Interviewer: What chemical problem does this site pose?

Designer: The target, a cyclophilin TM1367-like domain-containing protein from unclassified Euryarchaeota, presents aromatic rings and a proline-rich loop alongside acidic side chains. An antibody Fv must cover the greasy parts while satisfying the charges. Every structure and binding outcome here is a prediction, with no measured affinity behind it.

Interviewer: The target sequence is: MRSEEMAHVRISFRDGPQVTVEIRDEKTASVRALVDKLPFKSKAQTWGDEVYFSVPFHAPREQDSRMEMEVGEVAFWPDGDAIALFFGPTPISEGLAPMAFSPCNILGRVVGNPAVLKQVKPGTPLEVTRA

The starting Fv is: VH: EVQLVQSGPELKKPGASVKVSCKASGYTFTSGLINWVRQAPGQGLEWMGWISAYSGVTTYADDFKGRFVFSLDTSVSTAYLQISSLKAEDTAVYYCERIGRTTNWGQGTLVTVSS VL: DIQVTQSPSSLSASVGDRVTITCITSTDVIREINWYQQKPGKVPKLLISGASTLQPGVPSRFSGSGSGTDFTLTISSLQPEDVATYYCLQASPNLWTFGQGTKVEIK

Structure prediction before any mutation:
């Protein structure tokens, strides 16, 4: 596996979509922690137009962490050790753009249409793998 | 400046209904969520649930499913808590709280239920 | 549902004392703990978020610590204006649970 190339991660929801995440080029602590722990399983939760799930790693809050997200962004949530995928407004959004519950570290973006995530239900088992 | 101004105190008899209002200003009301929190006299804070000001979707804590209904009127930037079939134990201060980039509290509304 | 238990229920301390309040959760909540202050006759005020993040404008004598199930709010040197009831709050996106509160008084 070439670690210097643009990394891709696959998230496969049981009886649901498979999404590919293009991981940001910058090797942040969150990116390194994610790649180091692949593959792993989790279960989905939802919060408005956000799917999130627990992960088996922690990383400290990064300098560019933020609550303001764009549709399709994928982030690590340090308060809950979770990855969040944003595909629209959340309950605390100030408009149409997603807003995280608290500041998150940016991991990357969903490739293609993130709206497929709308079909994911709370409790859905999932697996995260190298793509 | 974000402000949440709640309706005035209410004195009700058991079995009646009450509707507490929470009028927002200083931000786009269709953003964030409105949290409802109860505090009985001399007691602690108790989370009741929230309503998304954007979507109108509600979440109620288990103890508040049934007689407690959250709603919105976006045309007047106002959230409401309606309590039906009032009981003496509903006597409390009811707060609304806006959750978004910052948190902001209404001043509280005392509802007294007395025979 | 998650149980959130504070201790002590009340305490009295002298000006300048170090005060600690603990918060125990029934399940692992990672760092999803906020601390609120409610002075008599006032609305609650957020002091600490994410277990340890001090909110803007909050005096540095306040600090929070912990992860998992055990959390602590510390006032390093109690001041007269710190007389209040303090609440820990477990707050996830879909569920919020307050502890019962800790009343802090000056001797």
């Amino acid at each position: 596996m070439r670690s210097e190339e643009m990394a891709h991660v696959r998230i496969s929801f049981r009886d649901g979509p498979q999404v590919t995440v293009e991981i940001r080029d910058e090797k942040t602590a969150s990116v390194r922690a994610l790649v180091d722990k692949l593959p792993f399983k989790s279960k989905a939760q939802t919060w408005g137009d956000e799917v999130y799930f627990s992960v088996p790693f922690h990383a400290p809050r990064e300098q560019d962490s933020r609550m303001e997200m764009e549709v399709g962004e994928v982030a690590f949530w340090p308060d809950g050790d979770a990855i969040a995928l944003f595909f629209g407004p959340t309950p605390i959004s100030e408009g149409l753009a997603p807003m995280a519950f608290s500041p998150c570290n940016i991991l990357g973006r969903v490739v293609g249409n993130p709206a497929v995530l709308k079909q994911v239900k709370p409790g859905t088992p999932l697996e995260v793998t190298r793509a | 400046e974000v402000q949440l101004v709640q309706s005035g105190p209410e004195l009700k008899k058991p079995g009646a209904s009450v509707k507490v209002s929470c009028k927002a200003s200083g931000y786009t009301f269709t953003s964030g969520l409105i949290n409802w929190v109860r505090q009985a006299p001399g007691q602690g804070l108790e989370w009741m649930g929230w309503i998304s000001a954007y979507s109108g979707v509600t979440t109620y804590a288990d103890d508040f499913k049934g007689r407690f209904v959250f709603s919105l009127d976006t045309s007047v930037s106002t959230a409401y808590l309606q309590i039906s079939s009032l009981k003496a134990e509903d006597t409390a201060v009811y707060y609304c709280e806006r959750i978004g980039r910052t948190t902001n509290w209404g001043q509280g509304t005392l509802v007294t239920v007395s025979s | 549902d998650i149980q959130v238990t504070q201790s002590p229920s009340s305490l009295s301390a002298s000006v300048g004392d170090r005060v600690t309040i603990t918060c125990i959760t029934s399940t692992d909540v990672i760092r999803e703990i906020n601390w609120y202050q409610q002075k008599p006759g006032k609305v609650p005020k957020l002091l600490i978020s994410g277990a340890s993040t001090l909110q803007p404008g909050v005096p540095s004598r306040f600090s929070g610590s912990g992860s998992g199930t055990d959390f602590t709010l510390t006032i390093s040197s109690l001041q007269p204006e710190d007389v209040a009831t303090y609440y820990c709050l477990q707050a996830s996106p879909n569920l919020w649970t307050f502890g019962q509160g800790t009343k802090v008084e000056i001797k």

Numbering is sequential along each chain, with HC for heavy and LC for light. What does the first trial, HC Leu33Gln, do?

Designer: Leu33 rests against target Pro91 and Ile92. Computed binding falls sharply, leaving the start as the reference. The model cannot place the variant reliably; a polar amide probably suits that hydrophobic patch poorly.

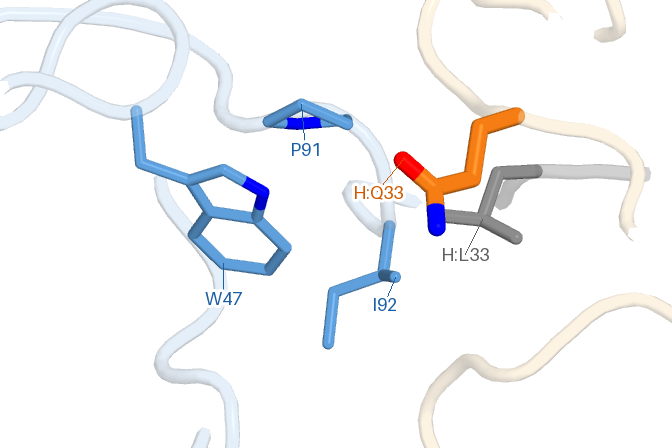
HC Leu33Gln near target Trp47, Pro91 and Ile92, with the old side chain gray, the new one orange and target residues blue. Throughout, dashed lines are the polar contacts of just the one model drawn; a bond that most other predictions lack is treated as absent in the text.

Interviewer: And LC Trp96Val?

Designer: Trp96 lies against target Phe101. The variant is far less likely to bind, by the model, and has no dependable pose. Valine is presumably too small to replace the indole's broad surface.

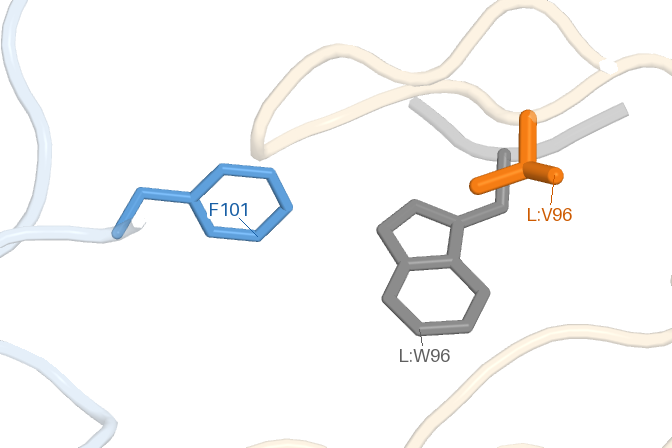
LC Trp96Val beside target Phe101.

Interviewer: What about LC Ile30Asn/Pro93Ile?

Designer: Ile30 touches target Asp79, Gly80 and Asp81. Pro93 nestles among target Trp47, Tyr52, Trp77 and Phe101, its backbone hydrogen-bonding to Trp47. Computed binding goes down steeply, and placement becomes uncertain. Proline fits well against aromatic rings and stiffens its loop, so losing it may hurt, but either substitution could be responsible.

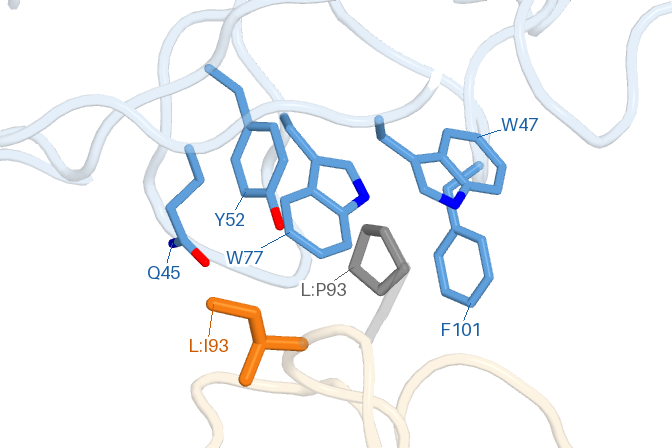
LC Pro93Ile laid onto the earlier pose, among target Trp47, Tyr52, Trp77 and Phe101.

Interviewer: Next is HC Gly100Ala with LC Gly50Thr.

Designer: HC Gly100 grazes target Met67 and Ile92, and LC Gly50 grazes target Asp79. Computed binding stays about level, so the reference stands. The pose shifts, with Ala100 brushing target Ser93 and Glu94 and Thr50 making no consistent contact. Neither seems to add useful packing.

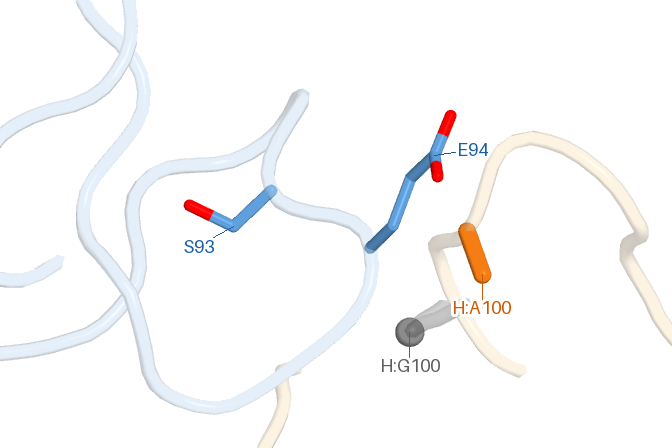
HC Gly100Ala near target Ser93 and Glu94, with the old binder laid onto the new pose.

Interviewer: How does HC Tyr54Leu fare?

Designer: Tyr54 contacts target Pro89 and Leu96. Computed binding goes up, and this becomes the reference. Leucine keeps only the Pro89 contact, so the contacts alone don't explain the gain. Perhaps a smaller side chain settles more easily against this loop.

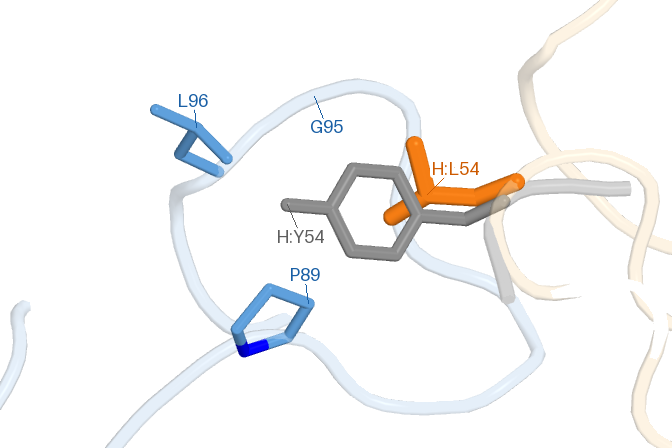
HC Tyr54Leu near target Pro89, Gly95 and Leu96.

Interviewer: Then HC Ser52Gly with LC Pro93Val?

Designer: Ser52 touches target Pro91 and hydrogen-bonds to its backbone. Pro93 still sits against target Trp47, Trp77 and Phe101. The model finds binding much less likely and gives no trustworthy pose. Losing the hydroxyl, the proline ring or both could account for that.

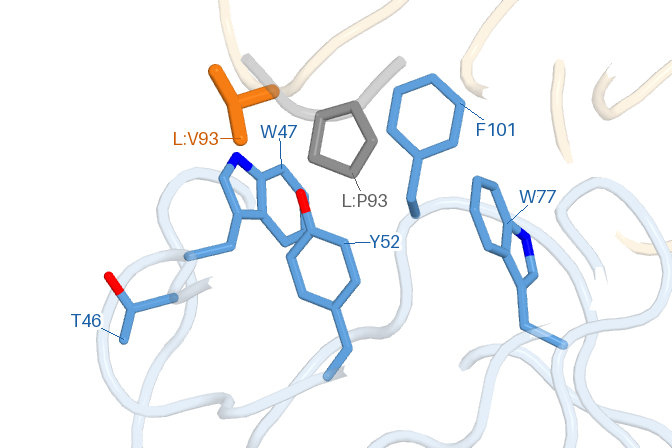
LC Pro93Val among target Trp47, Tyr52, Trp77 and Phe101.

Interviewer: What happens with LC Ile30Gln/Glu32Met?

Designer: Ile30 lies along target Asp79 to Asp81, and Glu32 against target Trp77 and Gly80. This pair is more likely to bind, by the model, and both are carried forward. Gln30 touches Gly80 and Asp81, while Met32 covers Trp77, Asp79 and Gly80. LC Arg31 loses its hydrogen bond to the target Pro78 backbone. Methionine plausibly helps by removing a negative charge near the aspartates and offering tryptophan a nonpolar partner, though glutamine may contribute too.

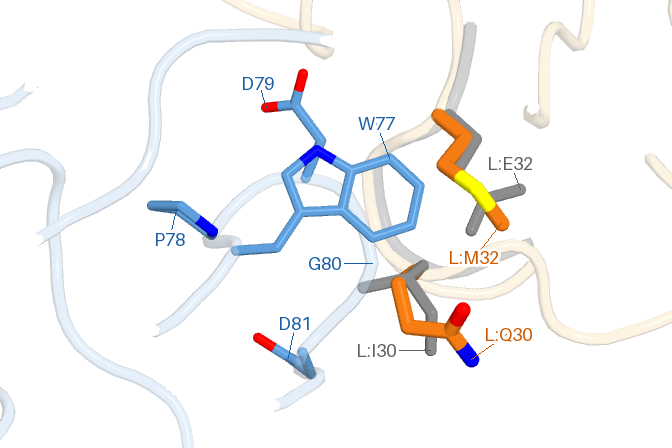
LC Ile30Gln/Glu32Met beside target Trp77, Asp79, Gly80 and Asp81.

Interviewer: And HC Leu33Ile with LC Gln30Gly?

Designer: Leu33 covers target Pro91 and Ile92; Gln30 meets target Gly80 and Asp81. There is a large drop in computed binding. Ile33 keeps both neighbours, and LC Pro93 picks up target Tyr52, but Gly30 only skims Asp79 and Asp81. Lost packing at LC 30 and altered shape at HC 33 are both possible causes.

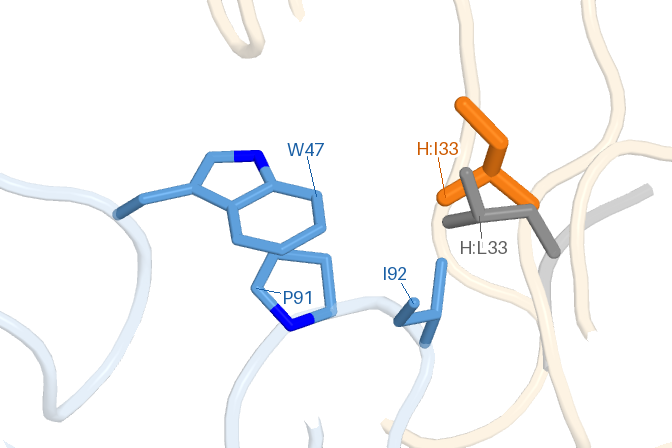
HC Leu33Ile near target Trp47, Pro91 and Ile92.

Interviewer: What about HC Ser31Gly/Arg101Ser?

Designer: Ser31 touches target Glu94, and Arg101 forms salt bridges with target Glu68 and Glu94. Computed binding rises, making this the reference. Gly31 lightly brushes Ser93 and Glu94, while Ser101 hydrogen-bonds to Glu94 through both backbone and side chain. HC Trp50 gains packing on target Trp47, and LC Asn94 a hydrogen bond to it. Smaller residues may let the Fv seat better, outweighing the lost salt bridges, but the credit cannot be divided.

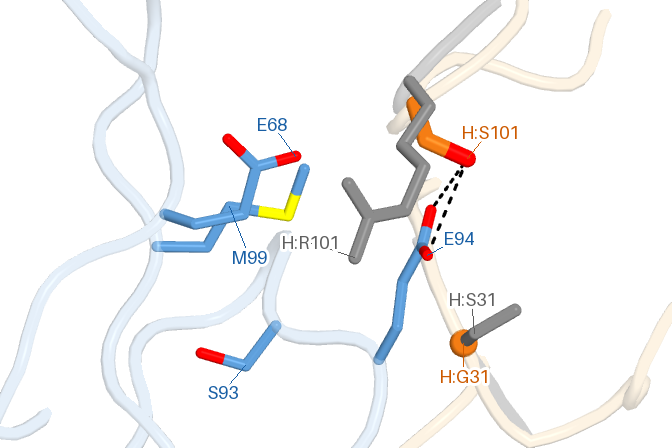
HC Ser31Gly/Arg101Ser near target Glu68, Ser93 and Glu94.

Interviewer: What does HC Leu54Gln do?

Designer: In this reference, Leu54 reaches target Pro89, Ser93 and Gly95. The variant is about as likely to bind, by the model, so leucine stays. Glutamine keeps Pro89 and hydrogen-bonds to the Gly95 backbone, possibly offsetting the lost packing.

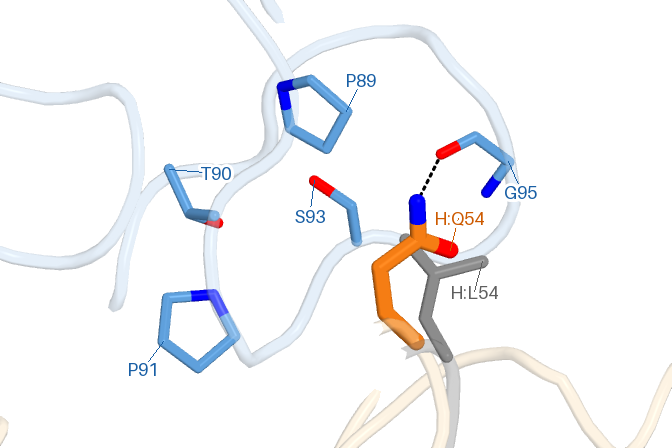
HC Leu54Gln near target Pro89, Ser93 and Gly95.

Interviewer: And HC Leu33Val?

Designer: Leu33 still sits on target Pro91 and Ile92. Computed binding goes far down. Valine touches both, but HC Trp50 loses target Pro91, HC Leu54 loses target Gly95, and LC Asn94 loses its hydrogen bond to target Trp47. The shorter, branched side chain may unsettle the surrounding fit.

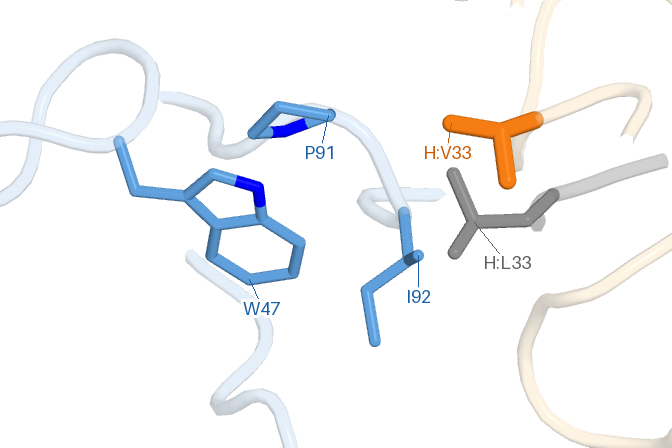
HC Leu33Val near target Trp47, Pro91 and Ile92.

Interviewer: Now LC Gly50Pro/Ala91Val.

Designer: Gly50 makes glancing contact with target Asp79, as Ala91 does with target Phe101. Binding is less likely, by the model. Yet both new residues press more fully on those partners, LC Arg31 regains its hydrogen bond to target Pro78, and LC Pro93 its backbone bond to target Trp47. The contacts don't explain the decline; crowding or backbone strain might.

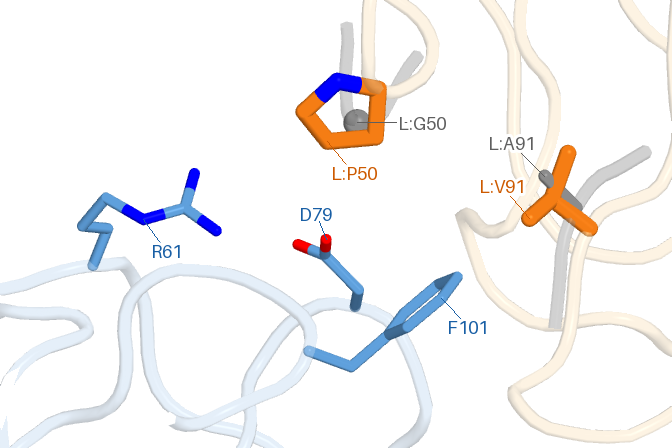
LC Gly50Pro/Ala91Val near target Arg61, Asp79 and Phe101.

Interviewer: What about HC Leu33Ile alone?

Designer: Leucine's partners remain target Pro91 and Ile92. Computed binding goes down, though less than with the earlier pair, which had a different reference. Isoleucine keeps both contacts. Together with the glutamine and valine trials, this suggests that leucine's shape matters as well as its hydrophobicity.

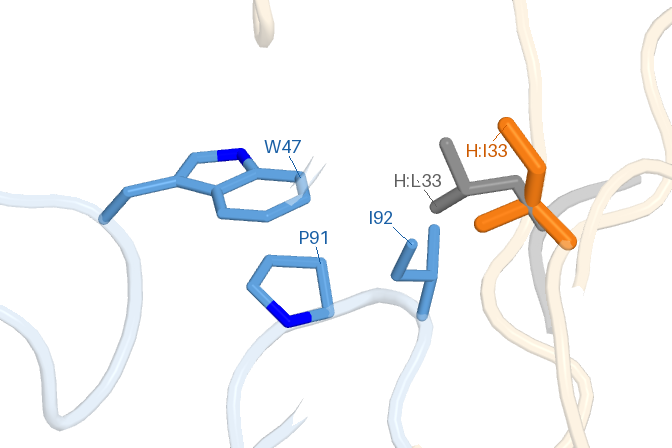
HC Leu33Ile near target Trp47, Pro91 and Ile92.

Interviewer: And HC Ser101Glu with LC Gly50Pro?

Designer: Ser101 hydrogen-bonds to target Glu94, and Gly50 sits at the edge of target Asp79. Computed binding plunges, with no reliable pose. A carboxylate near target Glu94 and Glu68 would probably be repelled, though the proline may share the blame.

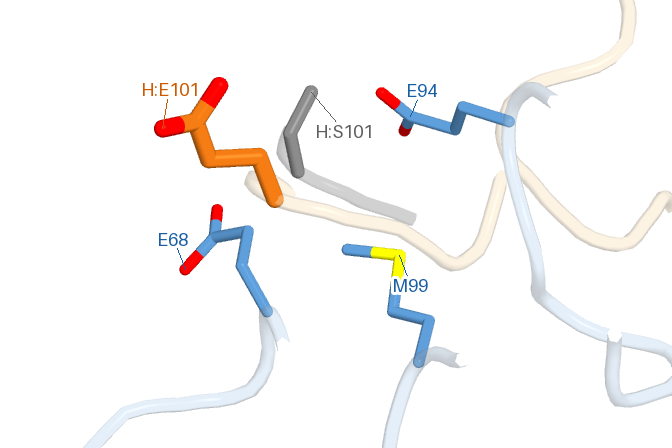
HC Ser101Glu laid onto the earlier pose, near target Glu68, Glu94 and Met99.

Interviewer: Which design comes out best overall?

Designer: The one with HC Ser31Gly/Tyr54Leu/Arg101Ser and LC Ile30Gln/Glu32Met. By the model, it is far more likely to bind than the start, and its interface is confidently predicted.

Its sequence is: VH: EVQLVQSGPELKKPGASVKVSCKASGYTFTGGLINWVRQAPGQGLEWMGWISALSGVTTYADDFKGRFVFSLDTSVSTAYLQISSLKAEDTAVYYCERIGSTTNWGQGTLVTVSS VL: DIQVTQSPSSLSASVGDRVTITCITSTDVQRMINWYQQKPGKVPKLLISGASTLQPGVPSRFSGSGSGTDFTLTISSLQPEDVATYYCLQASPNLWTFGQGTKVEIK

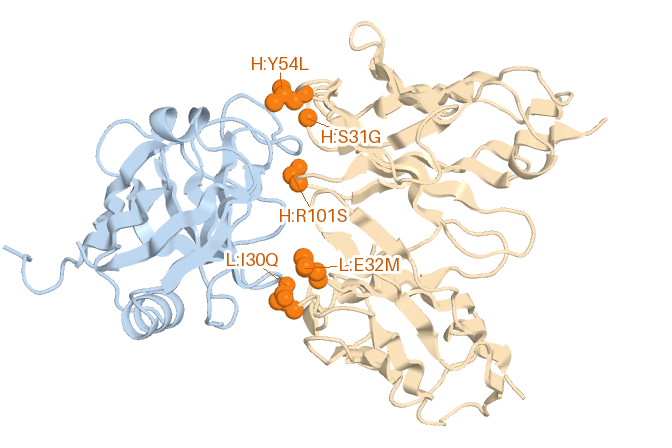
The whole final complex, with the target pale blue, the binder pale orange and side chains that differ from the start as orange spheres.

Interviewer: So what does this target want from a binder?

Designer: The predictions favor closely fitted nonpolar side chains: leucine at HC 33 on target Pro91 and Ile92, tryptophan at LC 96 on target Phe101, and probably proline at LC 93 among the aromatic rings. HC 54 accepts leucine or glutamine. Judging from paired substitutions, they also favor LC Gln30 and Met32 by target Trp77 to Asp81, and small residues at HC 31 and 101 by target Glu94.

Though not tested individually, HC Trp50, the backbone hydrogen bonds of HC Gly32, HC Ser52's bond to target Pro91, and the salt bridges from HC Arg98 to target Glu94 and LC Arg31 to target Asp81 complete the core of the modelled interface. The predictions argue against glutamine or beta-branched residues at HC 33 and against shrinking LC 96. More tentatively, they discourage proline at LC 50 and negative charge facing the target's acidic loops.